Interviewer: How does a nanobody get a grip on a site where oily and aromatic side chains mingle with polar ones, mostly on loops? The target is a DUF192 domain-containing protein from unclassified Candidatus Micrarchaeota.

Target sequence: MVQVRKKANKRVLWPYCATASTHFRKMKGIMFKKAFEPLLFDFDEEGTRRNAIHSFFCPQFDAVFLDSSKKIVDVIPQIKPWNPFIVPAKPARYLIETPAGDAKRVRVKIGMQLEWK

Starting nanobody: QVKLQQSGGGLVQPGGSLRLSCAASESISSFNFIGWYRQAPGNQRELVATIARAGITYYADSVKGRFTISRDNAKNTVYLQMNNLEPGDTAVYYCNLARLTSKGTPYNYWGQGTQVTVSS

Computed backbone of the complex, before any changes:
């Protein structure tokens, strides 16, 4: 679990964000869940198509993509299930998957610098 | 890479049946998700049916009870049995095979599409 904040003013966006720390957790993500805490992924390398995601068997969610400096580069709200290929618009290193509507609730914007510990 | 060859579409009257086939160039047992999608003119591609590797299935509400997805691992072939067809089922149908990496990245393979037309 990590806390995710806006770097500029330390505003807490997500006080409890799970991390995908195992190969099983990275592969499964939020699949087969009806409710979940925000989930942080590290793709290890920045990219677009190689860091694509899917929504098979997932609840509806928001995807927040960040580059290597932890700056938001794409926000895809309200991803419907059964989408086989979802690609960030700009190269991304990190992804936060949240319950649908959460990206708007916490007011994330492209260009916003985040931090977590 | 993986090649998918579709067959079985065509023109049918309301209430009729069709069976779509999708033959893969390699073992389908290695794919995490297998599915059928459709796209009518002016609409986005939508899920029709999917089956996960473990056998869990899902059907769109509009086809539930009328369509059945199945697979034959020995023949590397996926099927969609479509019964009691309606004019609203008119679309190009696409098979999809999806494989996930250990990091969960999807690789998708699509069939060429086959037209299904339901009209009197």
């Amino acid at each position: 679990m990590v806390q995710v904040r806006k770097k500029a003013n330390k505003r807490v966006l997500w006080p409890y964000c799970a991390t995908a720390s195992t190969h099983f957790r990275k592969m499964k993500g939020i699949m087969f869940k009806k409710a979940f805490e925000p989930l942080l992924f590290d793709f290890d390398e920045e990219g677009t198509r190689r860091n694509a995601i899917h929504s098979f068997f997932c609840p509806q969610f928001d995807a927040v993509f960040l580059d290597s400096s932890k700056k938001i580069v794409d926000v895809i709200p309200q991803i419907k299930p059964w989408n086989p290929f979802i690609v960030p618009a700009k190269p991304a290193r990190y992804l936060i998957e949240t319950p649908a509507g959460d990206a708007k609730r916490v007011r994330v914007k492209i260009g916003m610098q985040l931090e977590w510990k | 890479q993986v090649k998918l060859q579709q067959s079985g579409g065509g023109l049918v009257q309301p209430g009729g049946s069709l069976r779509l086939s999708c033959a893969a160039s390699e073992s389908i047992s290695s794919f995490n998700f297998i599915g059928w999608y459709r796209q009518a003119p002016g609409n986005q591609r939508e899920l029709v049916a999917t089956i996960a590797r473990a056998g869990i299935t899902y059907y769109a509400d509009s086809v539930k009870g009328r369509f059945t997805i199945s697979r034959d691992n020995a023949k590397n072939t996926v099927y969609l049995q479509m019964n009691n067809l309606e004019p609203g089922d008119t679309a190009v149908y696409y098979c999809n095979l999806a494989r996930l990496t250990s990091k969960g990245t999807p690789y998708n393979y699509w069939g060429q599409g086959t037209q299904v037309t339901v009209s009197s």

Designer: It has to bury greasy surface without stranding polar groups, and the starting design has no reliable pose. All structures and outcomes here are computed, not measured. Numbering runs sequentially along each chain, with no antibody scheme, and residues are the binder's unless I assign them to the target. Each round is judged against the incumbent, the best design so far.

Interviewer: Is threonine 101 to glycine, with glycine 104 to glutamate, a predicted upgrade?

Designer: No, a downgrade. These CDR3 mutations shift flexibility and add charge, but neither version docks convincingly, so contacts offer no explanation.

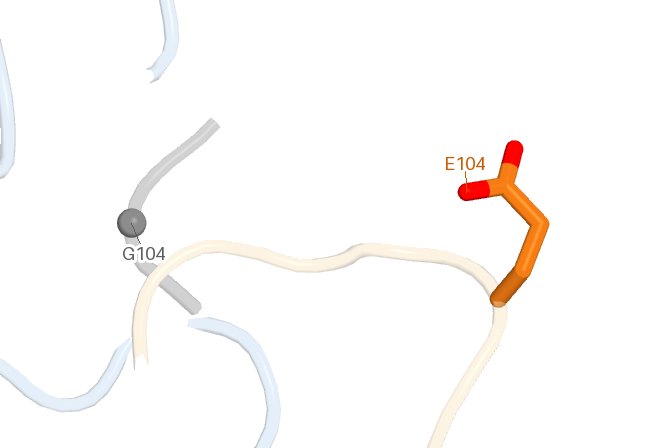
Glycine 104 to glutamate, with the old binder laid onto the new pose and no target residue near enough to draw; close-ups show old side chains gray, new ones orange and target residues blue. Each close-up shows one of several predicted models, with close polar atoms joined by dashes; only those that persist from model to model count as bonds in the text.

Interviewer: Up, down or flat: what does lysine 103 to arginine do to predicted binding?

Designer: Flat. CDR3 keeps its positive charge, the pose stays uncertain, and the starting design remains the incumbent.

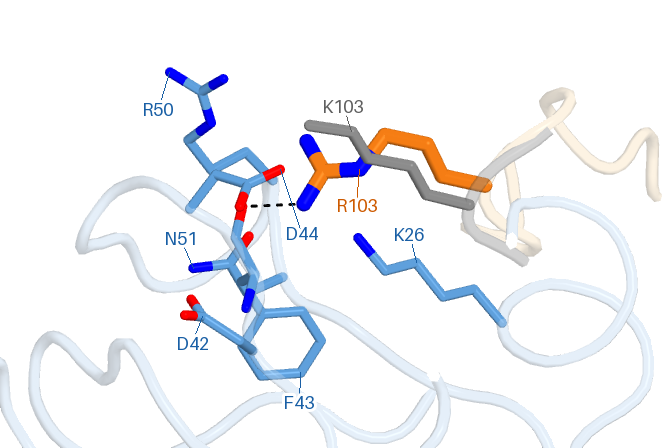
Lysine 103 to arginine, with target Lys26, Asp42, Phe43, Asp44, Arg50 and Asn51.

Interviewer: Is modelled binding preserved with tyrosine 58 to aspartate?

Designer: No, it's reduced. CDR2 trades a broad ring for a small charged group, though without a trustworthy pose I can't point to a lost contact.

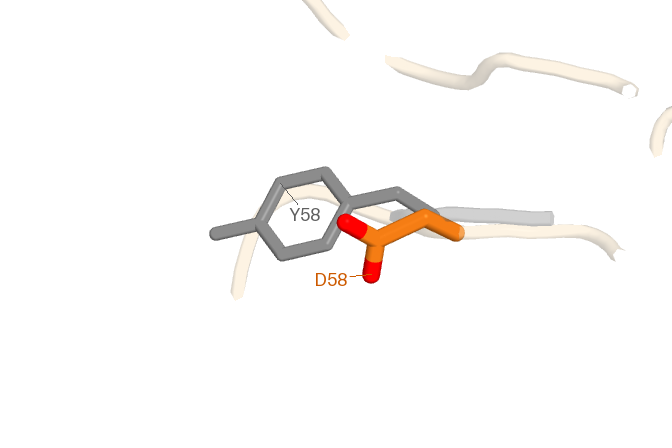
Tyrosine 58 to aspartate, with the old binder laid onto the new pose and no target residue in range.

Interviewer: Would I regret ordering alanine 98 to valine?

Designer: No, predicted binding improves greatly, and this becomes the incumbent. A credible pose emerges, with Val98 in CDR3 resting against target Phe56. The branched side chain probably fills space beside that ring which alanine's methyl cannot.

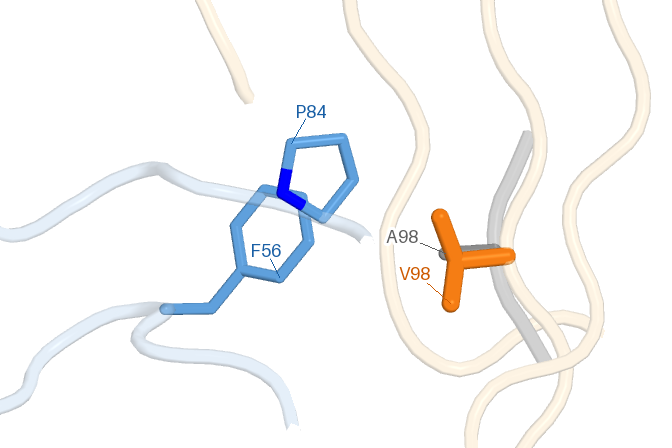
Alanine 98 to valine, with target Phe56 and Pro84.

Interviewer: Does threonine 101 to asparagine, with proline 106 to valine, make a better or worse binder?

Designer: A better one in the prediction, and both mutations stay. Thr101 grazes target Met27, while Asn101 grazes that residue and target His23. Pro106 lies against target Ala52, Ile53 and His54; Val106 meets target Ile53 and Phe85. Elsewhere, Thr50, Asn96 and Asn108 gain packing, while Lys103 loses its salt bridge to target Asp44, and Tyr37 and Thr105 also lose contacts. The added packing may outweigh those losses, but neither mutation can take sole credit.

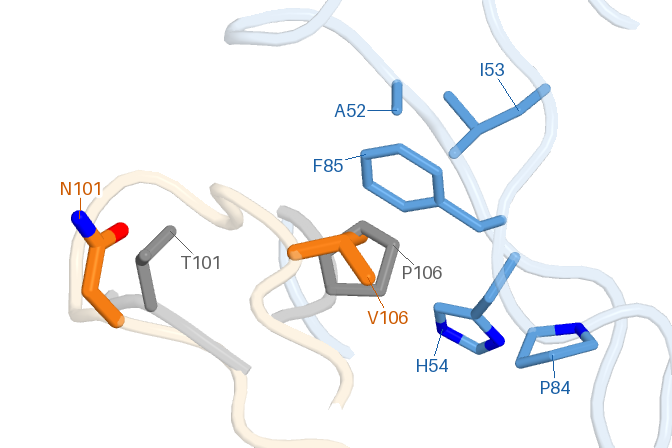
Proline 106 to valine and threonine 101 to asparagine, with target Ala52, Ile53, His54, Pro84 and Phe85.

Interviewer: Is serine 29 to phenylalanine an upgrade?

Designer: No, a large predicted downgrade. Neither side chain at this CDR1 position touches the target steadily, and Tyr37 and Thr105 even gain contacts, so the interface doesn't account for the drop.

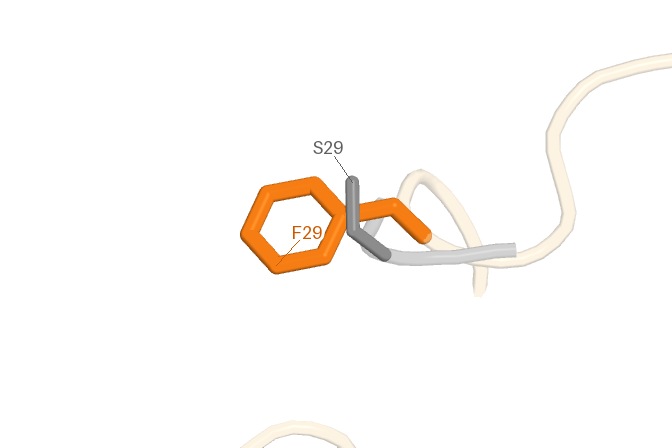
Serine 29 to phenylalanine, with no target residue close enough to draw.

Interviewer: Up, down or flat for phenylalanine 33 to tyrosine plus leucine 100 to alanine?

Designer: Far down in the model, with no dependable pose left. In the incumbent, Phe33 in CDR1 nestles among target Met31, His54, Phe56 and Phe57, and Leu100 in CDR3 covers target Met27 and His54. A hydroxyl may fit poorly in that largely oily cluster, and alanine may leave a gap. Either could be responsible.

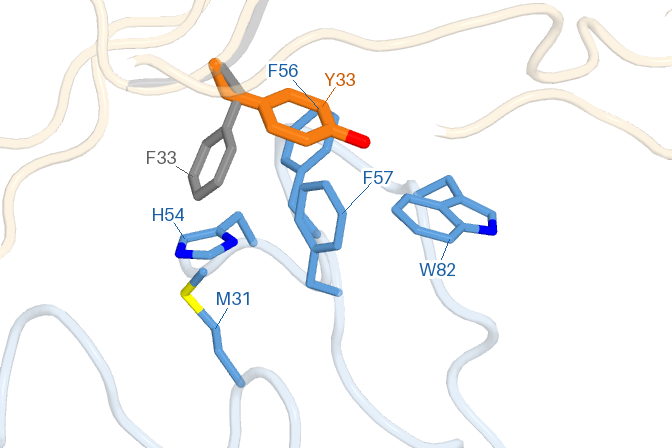
Phenylalanine 33 to tyrosine, laid onto the earlier pose, with target Met31, His54, Phe56, Phe57 and Trp82.

Interviewer: Is binding preserved with leucine 100 to phenylalanine and valine 106 to isoleucine?

Designer: Yes, essentially preserved in the prediction, so the incumbent stands. Phe100 keeps leucine's partners, target Met27 and His54. Ile106 adds target His54 to valine's Ile53 and Phe85, and the Lys103 backbone hydrogen-bonds to target His23. These positions seem to tolerate larger hydrophobes without profiting.

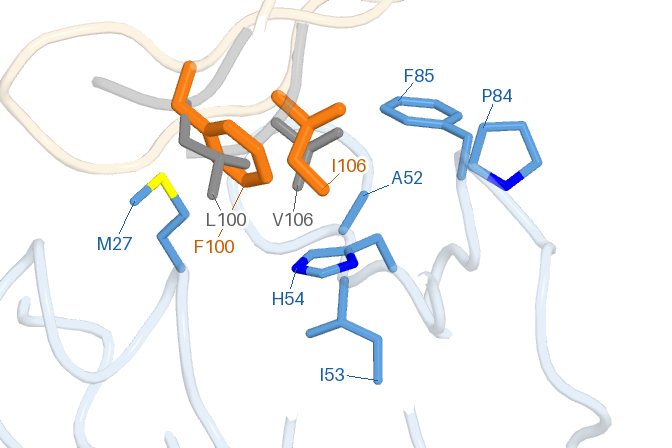
Valine 106 to isoleucine and leucine 100 to phenylalanine, with target Met27, Ala52, Ile53, His54, Pro84 and Phe85.

Interviewer: Would I regret alanine 52 to leucine?

Designer: Probably; predicted binding gets worse. Ala52 in CDR2 sits against target Phe57. Leucine keeps that contact and reaches target Phe32, but the binder's Ile56 loses its hold on the same ring. The larger side chain appears to crowd out a neighbour.

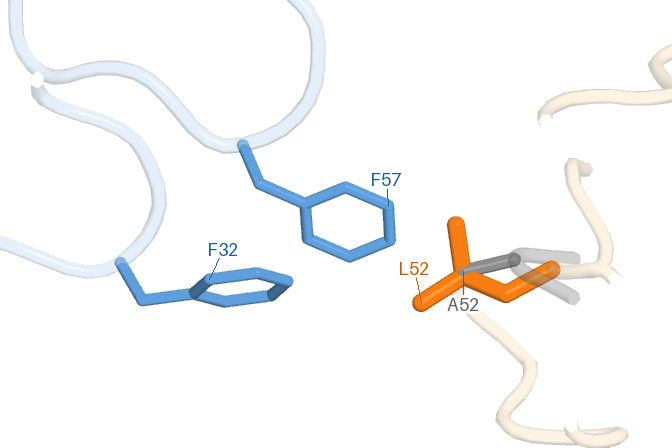
Alanine 52 to leucine, with target Phe32 and Phe57.

Interviewer: Better or worse with threonine 50 to serine and threonine 105 to proline?

Designer: Much worse, by the model, and the pose becomes unreliable. Thr50 in CDR2 leans on target Phe57 and Trp82, while Thr105 in CDR3 only brushes target Arg50. Serine lacks a methyl that may matter beside those rings, and proline may bend the loop unfavourably. I can't separate the effects.

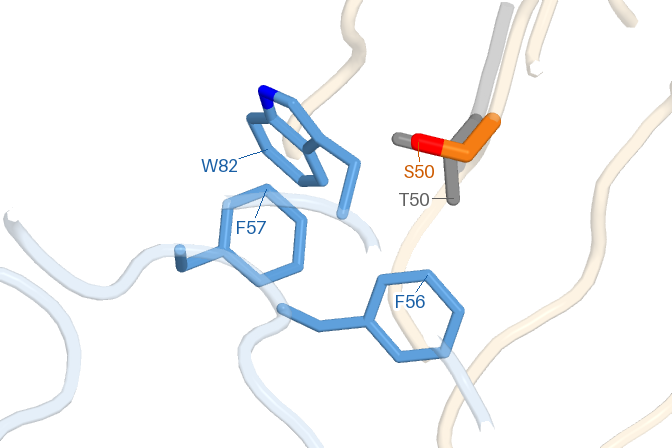
Threonine 50 to serine, with target Phe56, Phe57 and Trp82.

Interviewer: Is arginine 53 to serine, with serine 102 to proline, an upgrade?

Designer: Yes, a predicted upgrade, and both carry forward. Position 53 in CDR2 has no lasting target contact either way. Ser102 hydrogen-bonds through its backbone to target His23, whereas Pro102 packs against that histidine. Lys103 now lies along target Phe43 and hydrogen-bonds to target Asn51. Tyr37 regains target Pro84, though Thr50 loses target Phe57. Proline may brace CDR3, but removing the arginine could also contribute.

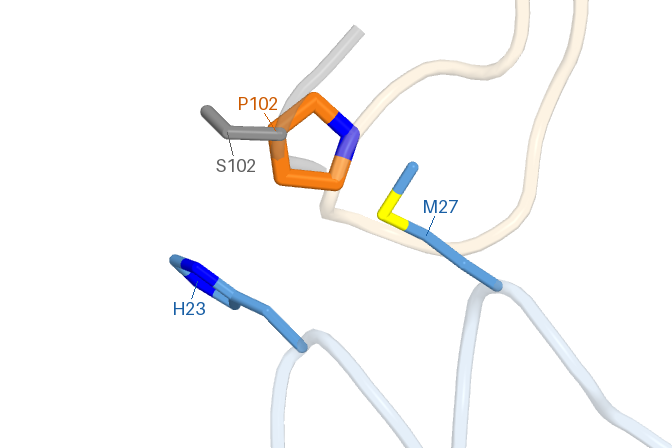
Serine 102 to proline, with target His23 and Met27.

Interviewer: Up, down or flat for threonine 57 to leucine?

Designer: Up in the prediction, making it the incumbent. Neither residue at this CDR2 position holds a steady contact with the target, so contacts leave the gain unexplained.

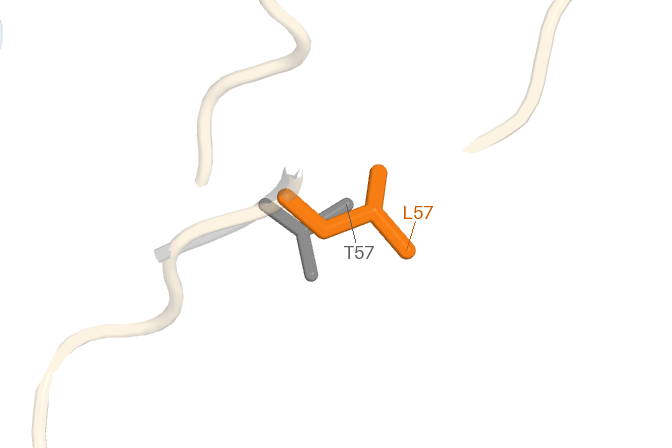
Threonine 57 to leucine, with no target residue within drawing range.

Interviewer: Is binding preserved with isoleucine 34 to arginine and alanine 52 to leucine?

Designer: No, predicted binding falls sharply, and no convincing pose remains. Leu52 again replaces the small residue beside target Phe57, a mutation already unfavourable alone. Ile34 in CDR1 has no steady target contact, but this position usually faces a nanobody's core, where a charge could be disruptive.

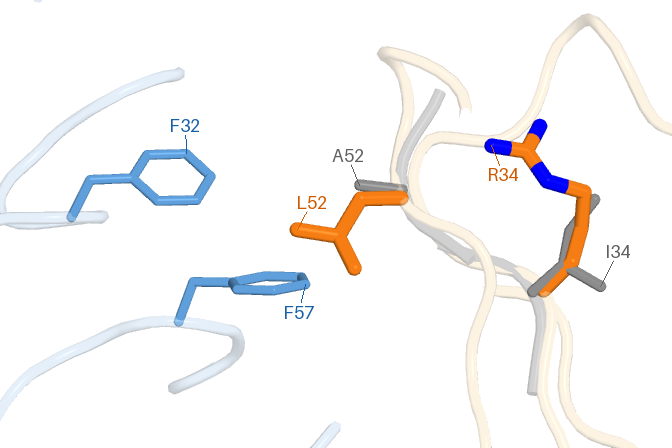
Alanine 52 to leucine and isoleucine 34 to arginine, laid onto the earlier pose, with target Phe32 and Phe57.

Interviewer: Would I regret alanine 52 to serine with valine 106 to proline?

Designer: Probably; modelled binding is far worse. Ser52 still touches target Phe57. By now Val106 forms a backbone-to-backbone hydrogen bond with target Ala52 and packs against target Ala52, Ile53, His54 and Phe85. Proline, which has no backbone NH, loses that bond and the Phe85 contact. Lys103 swaps its bond with target Asn51 for the salt bridge to target Asp44, and Thr105 slides from target Phe43 and Asn51 to Arg50. This fits the earlier gain when Pro106 was replaced, though serine may share the blame.

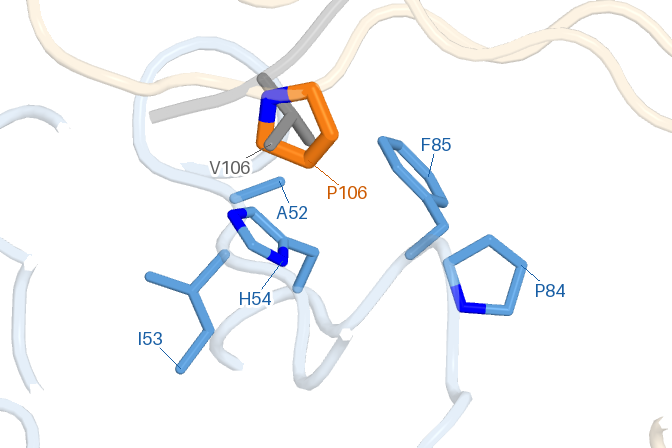
Valine 106 to proline, with target Ala52, Ile53, His54, Pro84 and Phe85.

Interviewer: Better or worse with isoleucine 34 to arginine and tyrosine 107 to valine?

Designer: Worse, as predicted. Neither position steadily contacts the target, before or after. Yet Thr50 loses target Trp82, Asn96 loses target Pro84 and Val106 loses target Phe85, while Asn108 gains contacts with target Pro84. The mutations may disturb how the loops are supported.

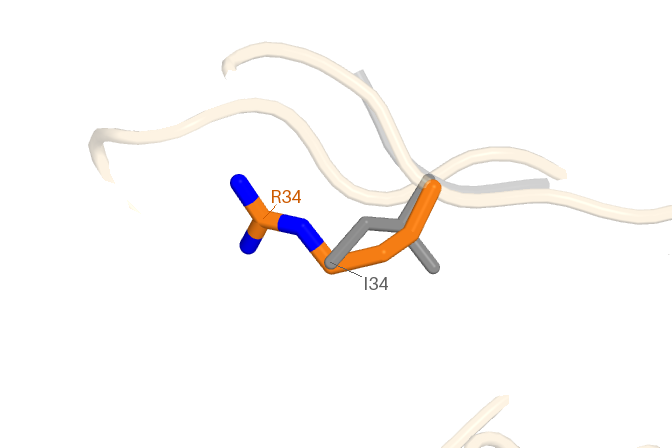
Isoleucine 34 to arginine, with no target residue near enough to show.

Interviewer: Is proline 102 to valine an upgrade?

Designer: No, a steep predicted downgrade. Valine keeps the packing against target His23 and adds a backbone hydrogen bond to it. However, Lys103 and Thr105 both come off target Phe43, and Lys103 loses its bond to target Asn51. Serine here also bonds to target His23 without those Lys103 contacts, which suggests that proline's real value is shaping the loop.

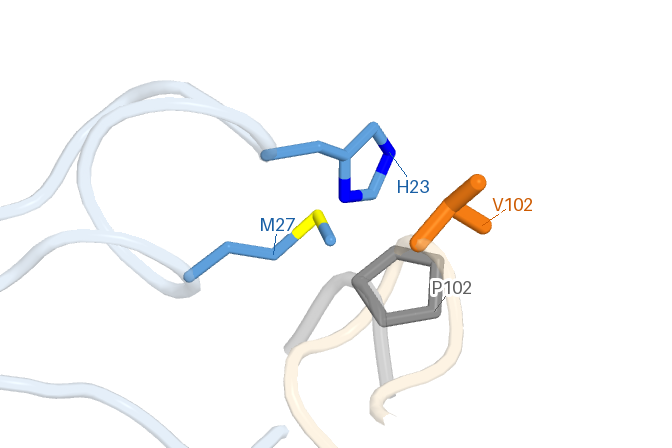
Proline 102 to valine, with target His23 and Met27.

Interviewer: Up, down or flat for serine 30 to glycine with alanine 54 to glycine?

Designer: Flat in the model, so the incumbent stays. These CDR1 and CDR2 positions have no persistent target contact before or after, and trimming them seems to cost little.

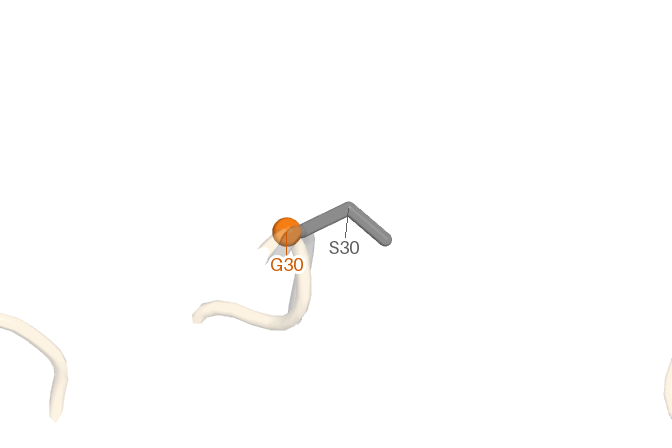
Serine 30 to glycine, with no target residue close enough to appear.

Interviewer: Which design comes out best overall?

Designer: The one carrying Ser53, Leu57, Val98, Asn101, Pro102 and Val106. It has a confident modelled interface and is predicted to bind far better than the start.

Final sequence: QVKLQQSGGGLVQPGGSLRLSCAASESISSFNFIGWYRQAPGNQRELVATIASAGILYYADSVKGRFTISRDNAKNTVYLQMNNLEPGDTAVYYCNLVRLNPKGTVYNYWGQGTQVTVSS

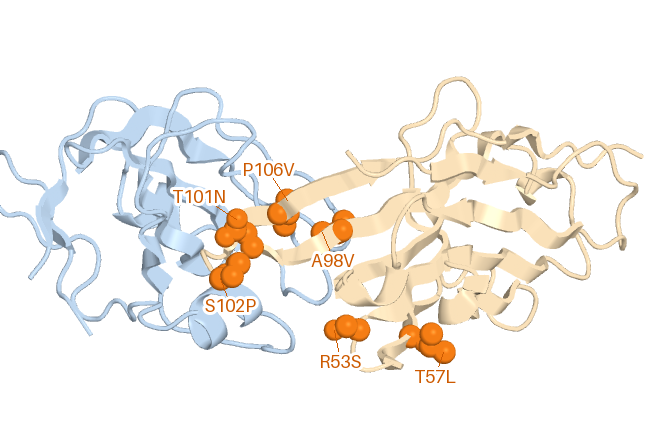
The whole final complex, with the target pale blue, the binder pale orange and side chains that differ from the start as orange spheres.

Interviewer: So what does this target want from a binder?

Designer: The predictions favor close nonpolar packing around target Phe56, Phe57 and Trp82. That comes from an aromatic Phe33, a compact branched Val98, a small Ala52, and Thr50, Ile56 and Tyr58. Framework residues help: Leu47 meets target Trp82, Tyr37 hydrogen-bonds to that tryptophan's backbone, and Tyr37 and Trp110 rest on target Pro84.

In CDR3, they favor a sizeable hydrophobe at 100 over target Met27 and His54, and proline at 102, apparently positioning Lys103 and Thr105 against target Phe43 and Asn51. Position 106 suits a branched hydrophobe that reaches target Ile53 and Phe85 and leaves its backbone NH available. Leu57 is favored too, for reasons contacts don't reveal.

They argue against bulk at 52, phenylalanine at 29 and valine at 102. With less certainty, since these come in pairs, they disfavor arginine at 34, proline at 105 or 106, a hydroxyl at 33, and trimming 50 or 100. An extra hydrogen bond or contact is a poor trade in these models when its neighbours lose their grip.